Q: What surface does this 64-residue minibinder cover on its target, a transglutaminase domain-containing protein from Rhodocyclales?

Target: MGRRLVLCLMLWAGSALADERVAICFNYGCLSEATVALSEERLAEIRERLMLADSALAERAILALVLGQLYRWAGEQSPISADRPGDFLDDEAYGRMDCIDHAESTTRLLTMLEARGYLRFHVVAPISRRVRWLVAQHFSAVIRERNDEAPDTGARFVVDTWFGEHGDPAVVLPLEDWLDGEGPNVS

Starting binder: NLKDDIKRYAKSKAMQKVFKDFPDLEEEFEEALENLDDSDPKKIIELFQKMNEYVVAYLKKKRK

Structure prediction before any mutation:
């Protein structure tokens, strides 16, 4: 067994055990995807922050901040930071994200956190759609307060990563208020 | 850390729009940010909750 065989085995085992991988949508309507890798060290930092929450309200605040960090790490590995590798100075919005891109990508990130057990006070809910005048649509990721005795009864909140700039915290508000026209709009 | 995230957000383009519509608020947040302790996550969380409430209020005001 040469040194090359040992290096190959170690690289394969390390990759299989070390990184969480999440596909991030961009280029409007999820036309493009980039798979981003999140190391166990980075995810341990996210877990530590979310475990500071002692209530659903606190978890929503920390989650909004955590999503900003997750998007900043995703921007290191993809065009979504609006900084493209090489000579992308003519960038007509390559790497930009519309509300569909954000709703889908944020839901994938939230689902990853939920699957790892980092969300103690919420579950991920289906993406919500808001329609104005039958033609103007806006989409957002949604979370619901956990209620183990009545799982479908918890209060729901929009988690909007579209409003801010890349890496900004999410905007969080009650789903019912968002449906009534409060919160970020496409127009 | 969470404190650095809040400081970055306070200077962001989004929060600068909020401060323009709520001008007394910017000085209040600058003072609160200077007094933040990295070892007190409750105060960091409370400050962000207040920032989020003002972003929502800003969006509600623009809607009307």
């Amino acid at each position: 067994m040469g040194r090359r065989l040992v290096l190959c085995l170690m690289l394969w085992a390390g990759s299989a055990l070390a990184d969480e991988r999440v596909a991030i949508c961009f280029n409007y309507g999820c036309l493009s995807e980039a798979t981003v890798a999140l190391s166990e060290e980075r995810l341990a930092e996210i877990r530590e922050r979310l475990m500071l929450a002692d209530s659903a309200l606190a978890e929503r605040a920390i989650l909004a901040l955590v999503l900003g960090q997750l998007y900043r790490w995703a921007g290191e590995q993809s065009p979504i930071s609006a900084d493209r590798p090489g000579d992308f100075l003519d960038d007509e919005a390559y790497g930009r994200m519309d509300c569909i891109d954000h709703a889908e990508s944020t839901t994938r990130l939230l689902t990853m956190l939920e699957a790892r057990g980092y969300l103690r006070f919420h579950v991920v809910a289906p993406i919500s759609r808001r329609v104005r005048w039958l033609v103007a649509q806006h989409f957002s990721a949604v979370i619901r307060e956990r209620n183990d005795e009545a799982p479908d009864t918890g209060a729901r909140f929009v988690v909007d990563t579209w409003f801010g700039e890349h890496g900004d915290p999410a905007v969080v508000l009650p789903l019912e208020d968002w449906l009534d026209g409060e919160g970020p709009n496409v127009s | 850390n969470l404190k650095d995230d809040i400081k970055r957000y306070a200077k962001s383009k989004a929060m600068q729009k909020v401060f323009k519509d709520f001008p007394d608020l910017e000085e209040e947040f600058e003072e609160a940010l200077e007094n933040l302790d990295d070892s007190d996550p409750k105060k960091i969380i409370e400050l962000f909750q207040k920032m989020n409430e003002y972003v929502v209020a800003y969006l509600k005001k623009k809607r009307k």

A: It covers a largely nonpolar helical face, including target A58, A61, I62 and L65, and the loop and strand from F163 to L173, mainly using its first and fourth helices. All structures and binding outcomes here are computed predictions, not assay results.

Q: What about I to V at position 45, in the fourth helix, against target A58 and I62?

A: The variant ranks higher and becomes the current lead. Valine keeps both contacts and adds target A61, so a smaller branched side chain may sit more snugly.

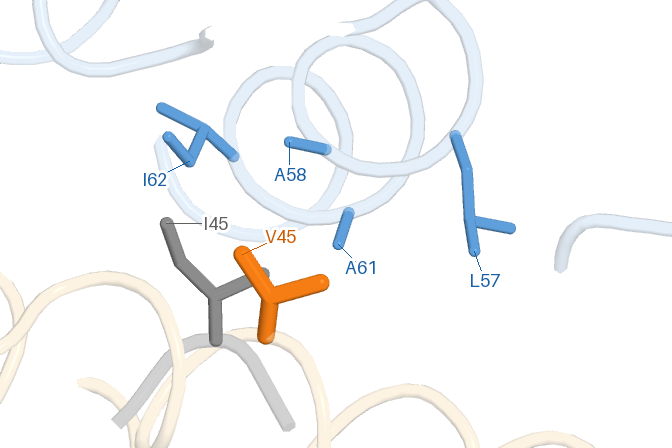
I to V at position 45 (old gray, new orange), with target A58, A61 and I62 (blue). These views use one predicted model apiece and draw its polar contacts as dashes; a bond that most other predictions lack is treated as absent in the text.

Q: And I to M at position 6, R to K at 8 and K to Y at 42? The isoleucine grazes target L65, the arginine meets R72, and the lysine has no steady partner.

A: Together they rank far lower. Methionine rests on target L65, position 8 still faces a like charge, and tyrosine finds no partner. Contacts with target I62 and V172 disappear, but no single swap can be blamed.

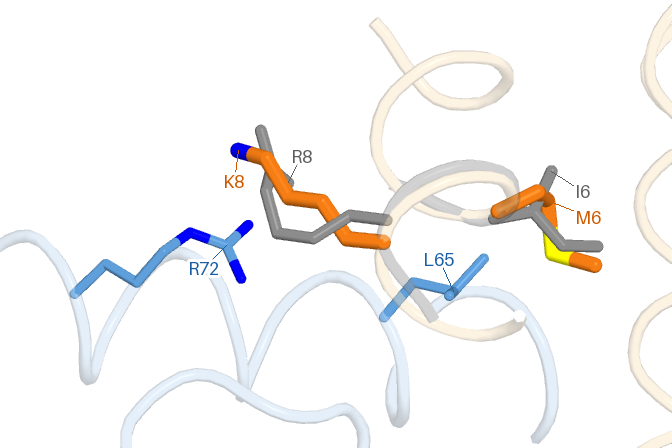
R to K at position 8 and I to M at 6, with target L65 and R72.

Q: What of Y to V at position 9, V to F at 45 and F to I at 48? The tyrosine touches target P169, and the others cover the helical face.

A: This set is predicted to be very harmful. No reliable placement emerges, so contacts cannot explain why.

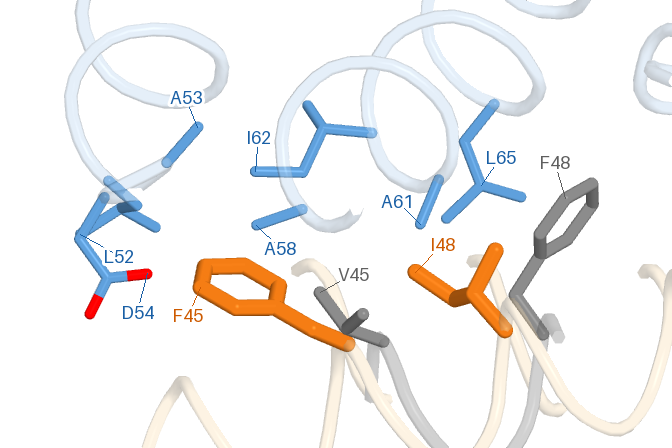
V to F at position 45 and F to I at 48, with target A58, A61, I62 and L65.

Q: Binder R63, in the tail, hydrogen-bonds to the backbone of target G181, near positively charged R132. What does R to G at position 63 do?

A: It ranks far lower. Glycine only skims the target, and the binder shifts, perhaps because its tail loses an anchor.

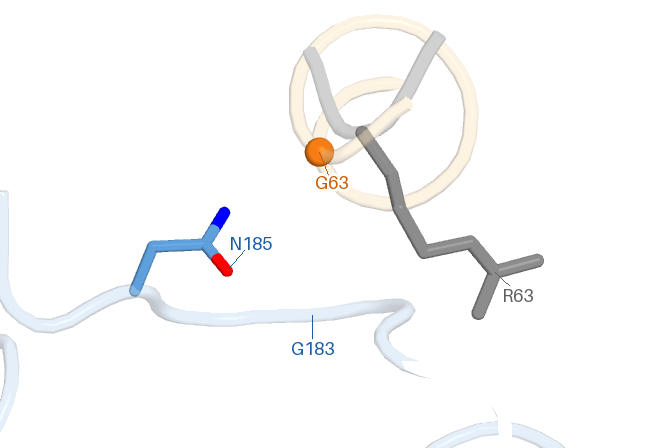
R to G at position 63, with target G183 and N185, the old binder overlaid on the new pose.

Q: How about F to L at position 48, where the ring contacts target A61, A64, L65 and P169?

A: That is predicted to be harmful. Leucine keeps only target A61 and L65, and the binder moves. It seems too small to span helix and loop.

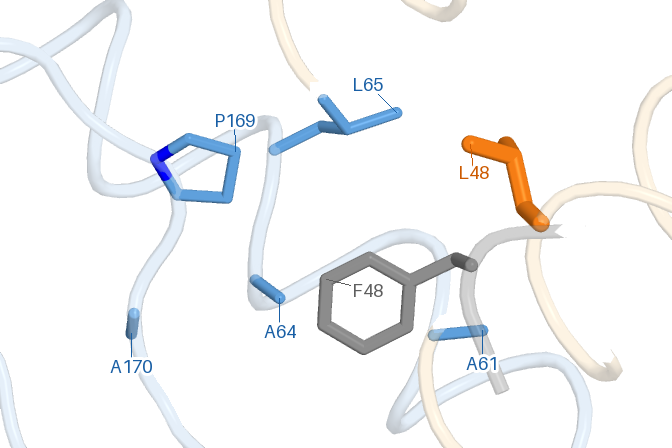
F to L at position 48, with target A61, A64, L65 and P169.

Q: And Y to L at position 9, S to M at 12 and K to L at 60? These respectively touch target P169, graze D168 and form a salt bridge with E182.

A: The combination falls far below the current lead. Positions 9 and 12 both meet target P169, while 60 trades its salt bridge for contact with D177. The binder shifts, and looser packing on the helical face may be the cost.

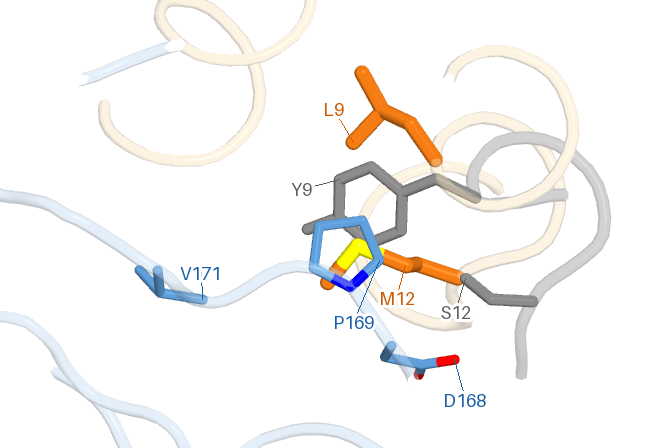
S to M at position 12 and Y to L at 9, with target D168 and P169.

Q: What about K to Y at position 17, in the second helix, just brushing target D87?

A: It ranks much lower. Tyrosine reaches target F163, but binder L2 leaves target I62 and L65, which may outweigh that gain.

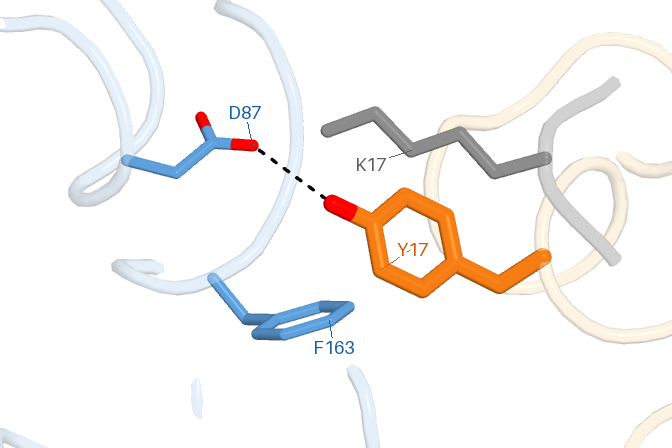
K to Y at position 17, with target D87 and F163.

Q: What of L to K at position 2, K to Q at 13 and R to D at 63? The leucine lies against target R49, I62 and L65, the lysine against E165, and the arginine bonds to G181.

A: They are predicted to be very harmful, leaving no dependable pose. Putting charge on a nonpolar patch is one possible cause.

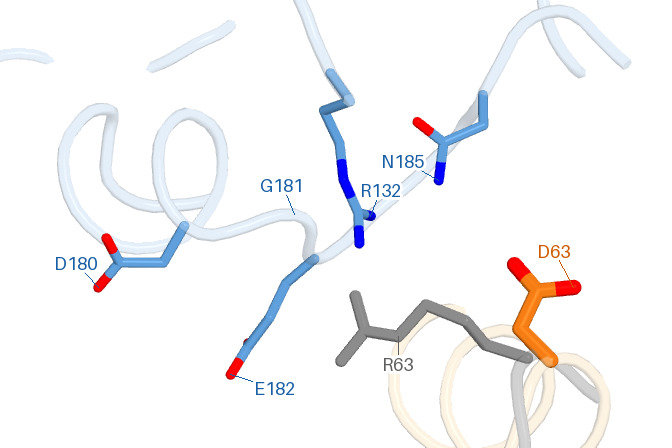
R to D at position 63, overlaid on the earlier pose, with target R132, G181 and E182.

Q: And L to F at position 2 alone, on that same patch?

A: It ranks far lower. The ring touches target R49 and L52 but misses I62 and L65, suggesting that shape matters as well as hydrophobicity.

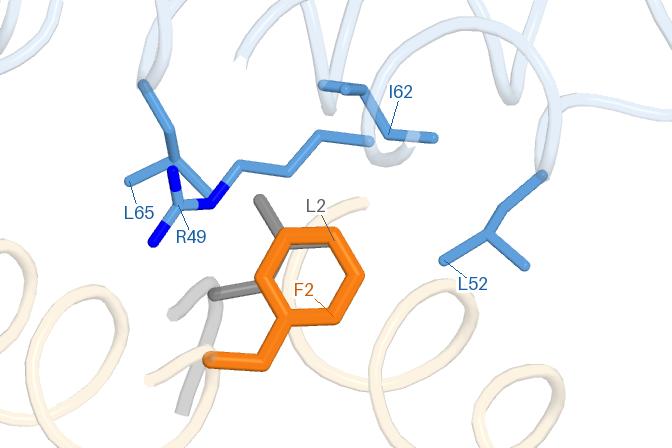
L to F at position 2, with target R49, L52, I62 and L65.

Q: How about L to K at position 2, K to I at 13 and K to M at 17, which sit by target L65, E165 and, loosely, D87?

A: The predicted harm is large, and the binder has no trustworthy placement. Lysine at position 2 is again a suspect, though never isolated.

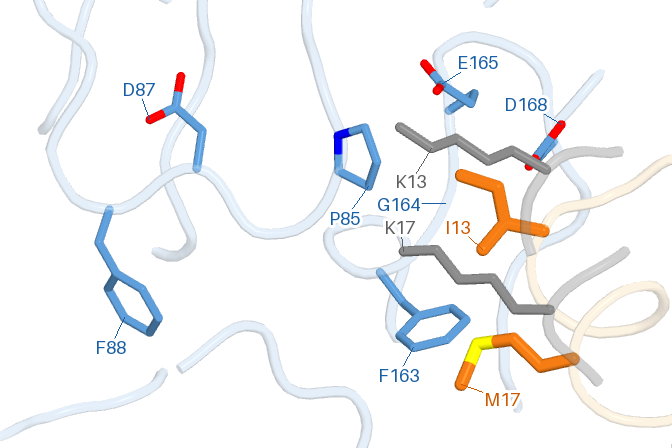
K to I at position 13 and K to M at 17, with target D87, F163 and E165.

Q: What does N to Q at position 1 do, where the binder's tip grazes target R49?

A: It is predicted to be harmless, ranking about level, and is not kept. Glutamine makes equally little contact, which probably explains that.

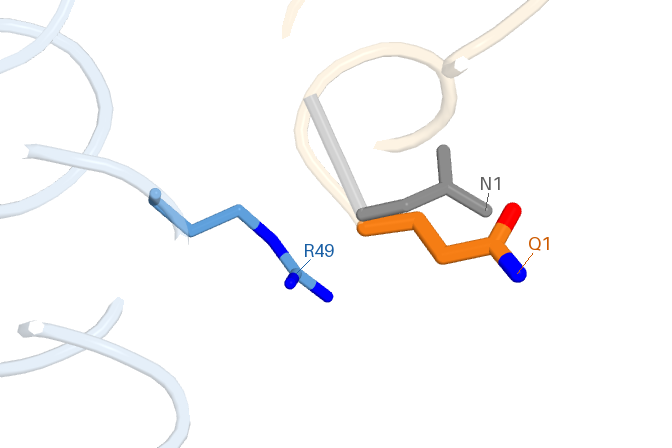
N to Q at position 1, with target R49.

Q: And R to T at position 63, the partner of target G181?

A: This ranks far lower. Threonine rests on target E182 without the G181 bond. Like glycine, it may lack the necessary reach.

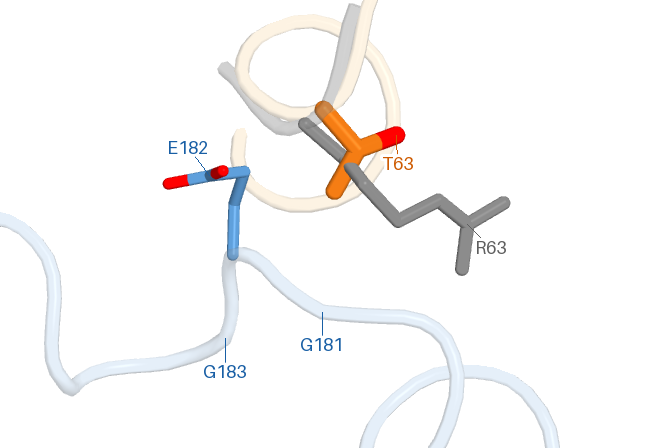
R to T at position 63, with target G181 and E182, the old binder overlaid on the new pose.

Q: Binder D5, in the first helix, touches target L65 and forms a salt bridge with target R72. What about D to L at position 5?

A: The ranking hardly changes, and the current lead stays. Leucine keeps the L65 contact without the salt bridge, so that charge pair appears dispensable.

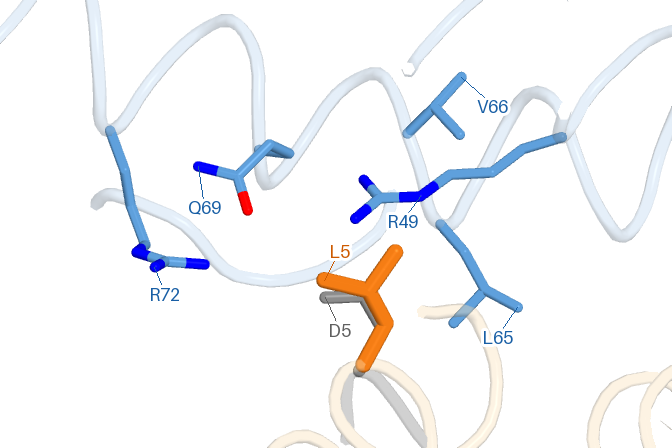
D to L at position 5, with target L65 and R72.

Q: What of N to S at position 1, N to V at 52 and K to R at 60? These respectively graze target R49, hydrogen-bond to the V172 backbone and pair with E182.

A: The variant ranks lower. In a shifted pose, serine stays peripheral, valine meets target A61 and arginine pairs with D177. Valine's side chain cannot hydrogen-bond to the strand, which may contribute.

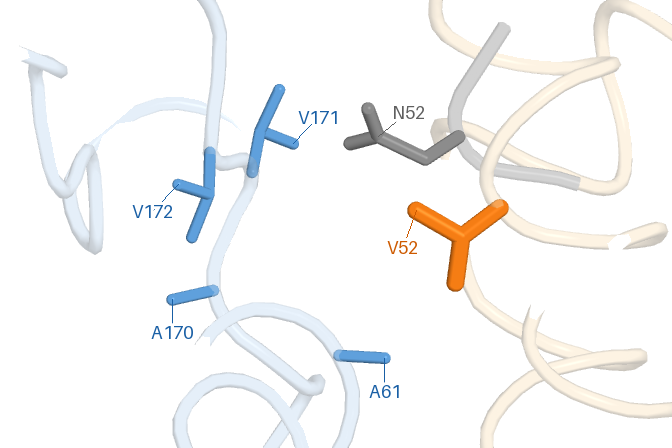
N to V at position 52, with target A61 and V172.

Q: And L to Q at position 2, K to H at 17 and L to V at 59? The first covers target R49, I62 and L65, the second brushes D87, and the third contacts F163, G183 and P184.

A: They are predicted to be very harmful. The binder moves and all three new residues make only glancing contact, plausibly reflecting lost nonpolar packing at both ends.

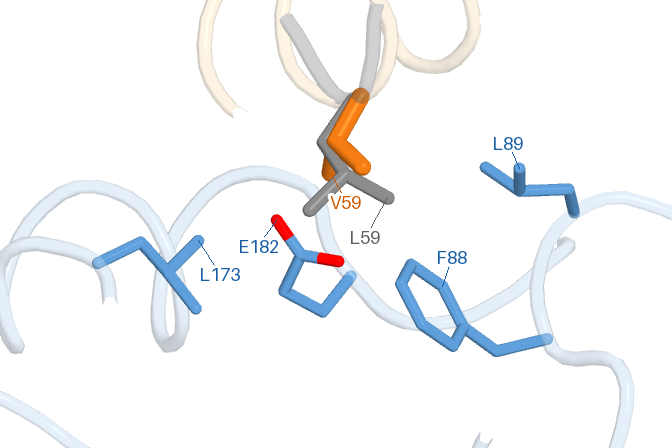
L to V at position 59, with target L173 and E182, the old binder overlaid on the new pose.

Q: How about Y to W at position 9, F to Y at 48 and K to L at 64? Both rings touch target P169, the second also A61, A64 and L65, while the terminal lysine has no steady partner.

A: These are predicted to be helpful, and the variant becomes the current lead. Tryptophan covers target D168 and P169, and leucine skims R130 and R132. Tyrosine gives up P169 but keeps the helical contacts and hydrogen-bonds to the backbone of target A170. That bond and the broader ring at 9 may both help, but neither is isolated.

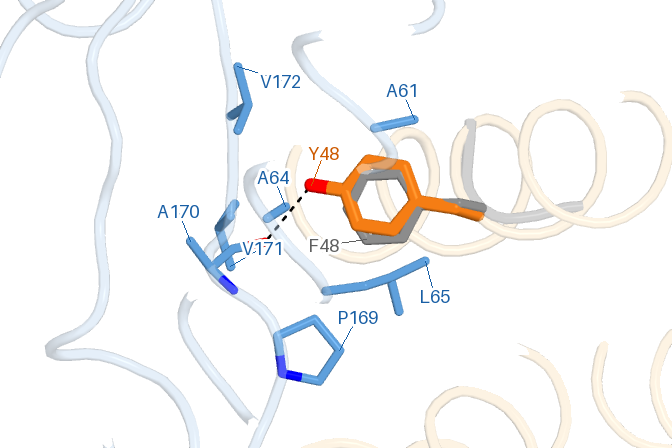
F to Y at position 48, with target A61, A64, L65 and A170.

Q: And W to I at position 9, S to K at 12 and Q to I at 49? The tryptophan covers target D168 and P169, the serine now hydrogen-bonds to D168, and the glutamine touches L57.

A: That ranks far lower, with no credible pose. Losing the hold on the target loop is a possible reason.

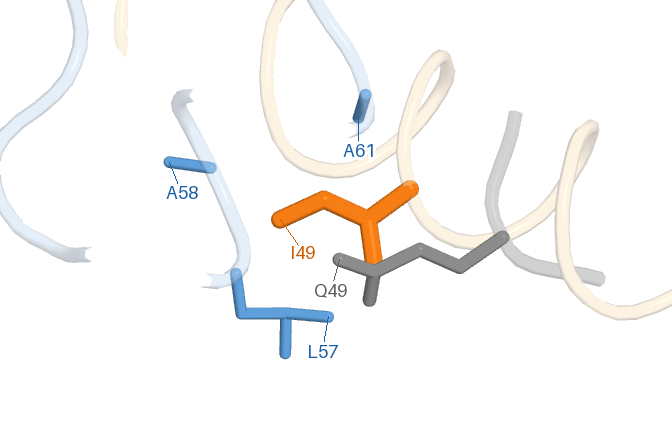
Q to I at position 49, with target L57, A58 and A61.

Q: Which design ranks highest overall?

A: The one carrying W9, V45, Y48 and L64. It ranks far above the start, with a confidently predicted interface.

Final binder: NLKDDIKRWAKSKAMQKVFKDFPDLEEEFEEALENLDDSDPKKIVELYQKMNEYVVAYLKKKRL

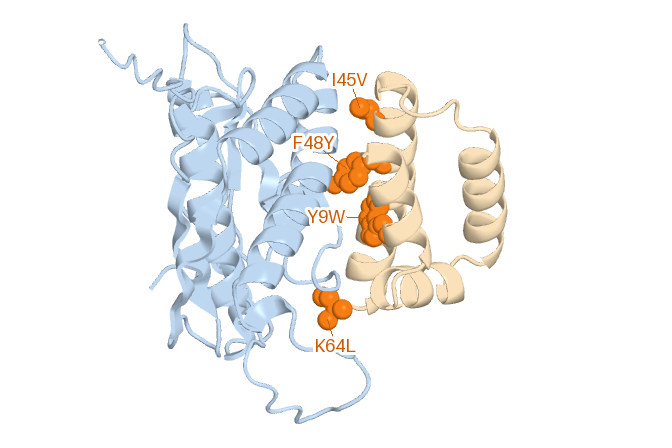
The final complex, target pale blue and binder pale orange, with changed side chains as orange spheres.

Q: What does this target want from a binder?

A: On the helical face, the predictions favor well-fitted nonpolar side chains: leucine at binder position 2, valine at 45 and an aromatic ring at 48. Along the loop and strand, they favor tyrosine at 48 together with tryptophan at 9, in a design where binder Y48 and N52 hydrogen-bond to the target backbone and binder V55 and L59 cover target F163. Arginine is preferred at 63, although it ends up against target W133 instead of G181.

They disfavor phenylalanine at 2, tyrosine at 17, leucine at 48, and glycine or threonine at 63. Polar residues at 2 look risky, though only grouped swaps suggest it. Positions 1 and 5 appear more forgiving.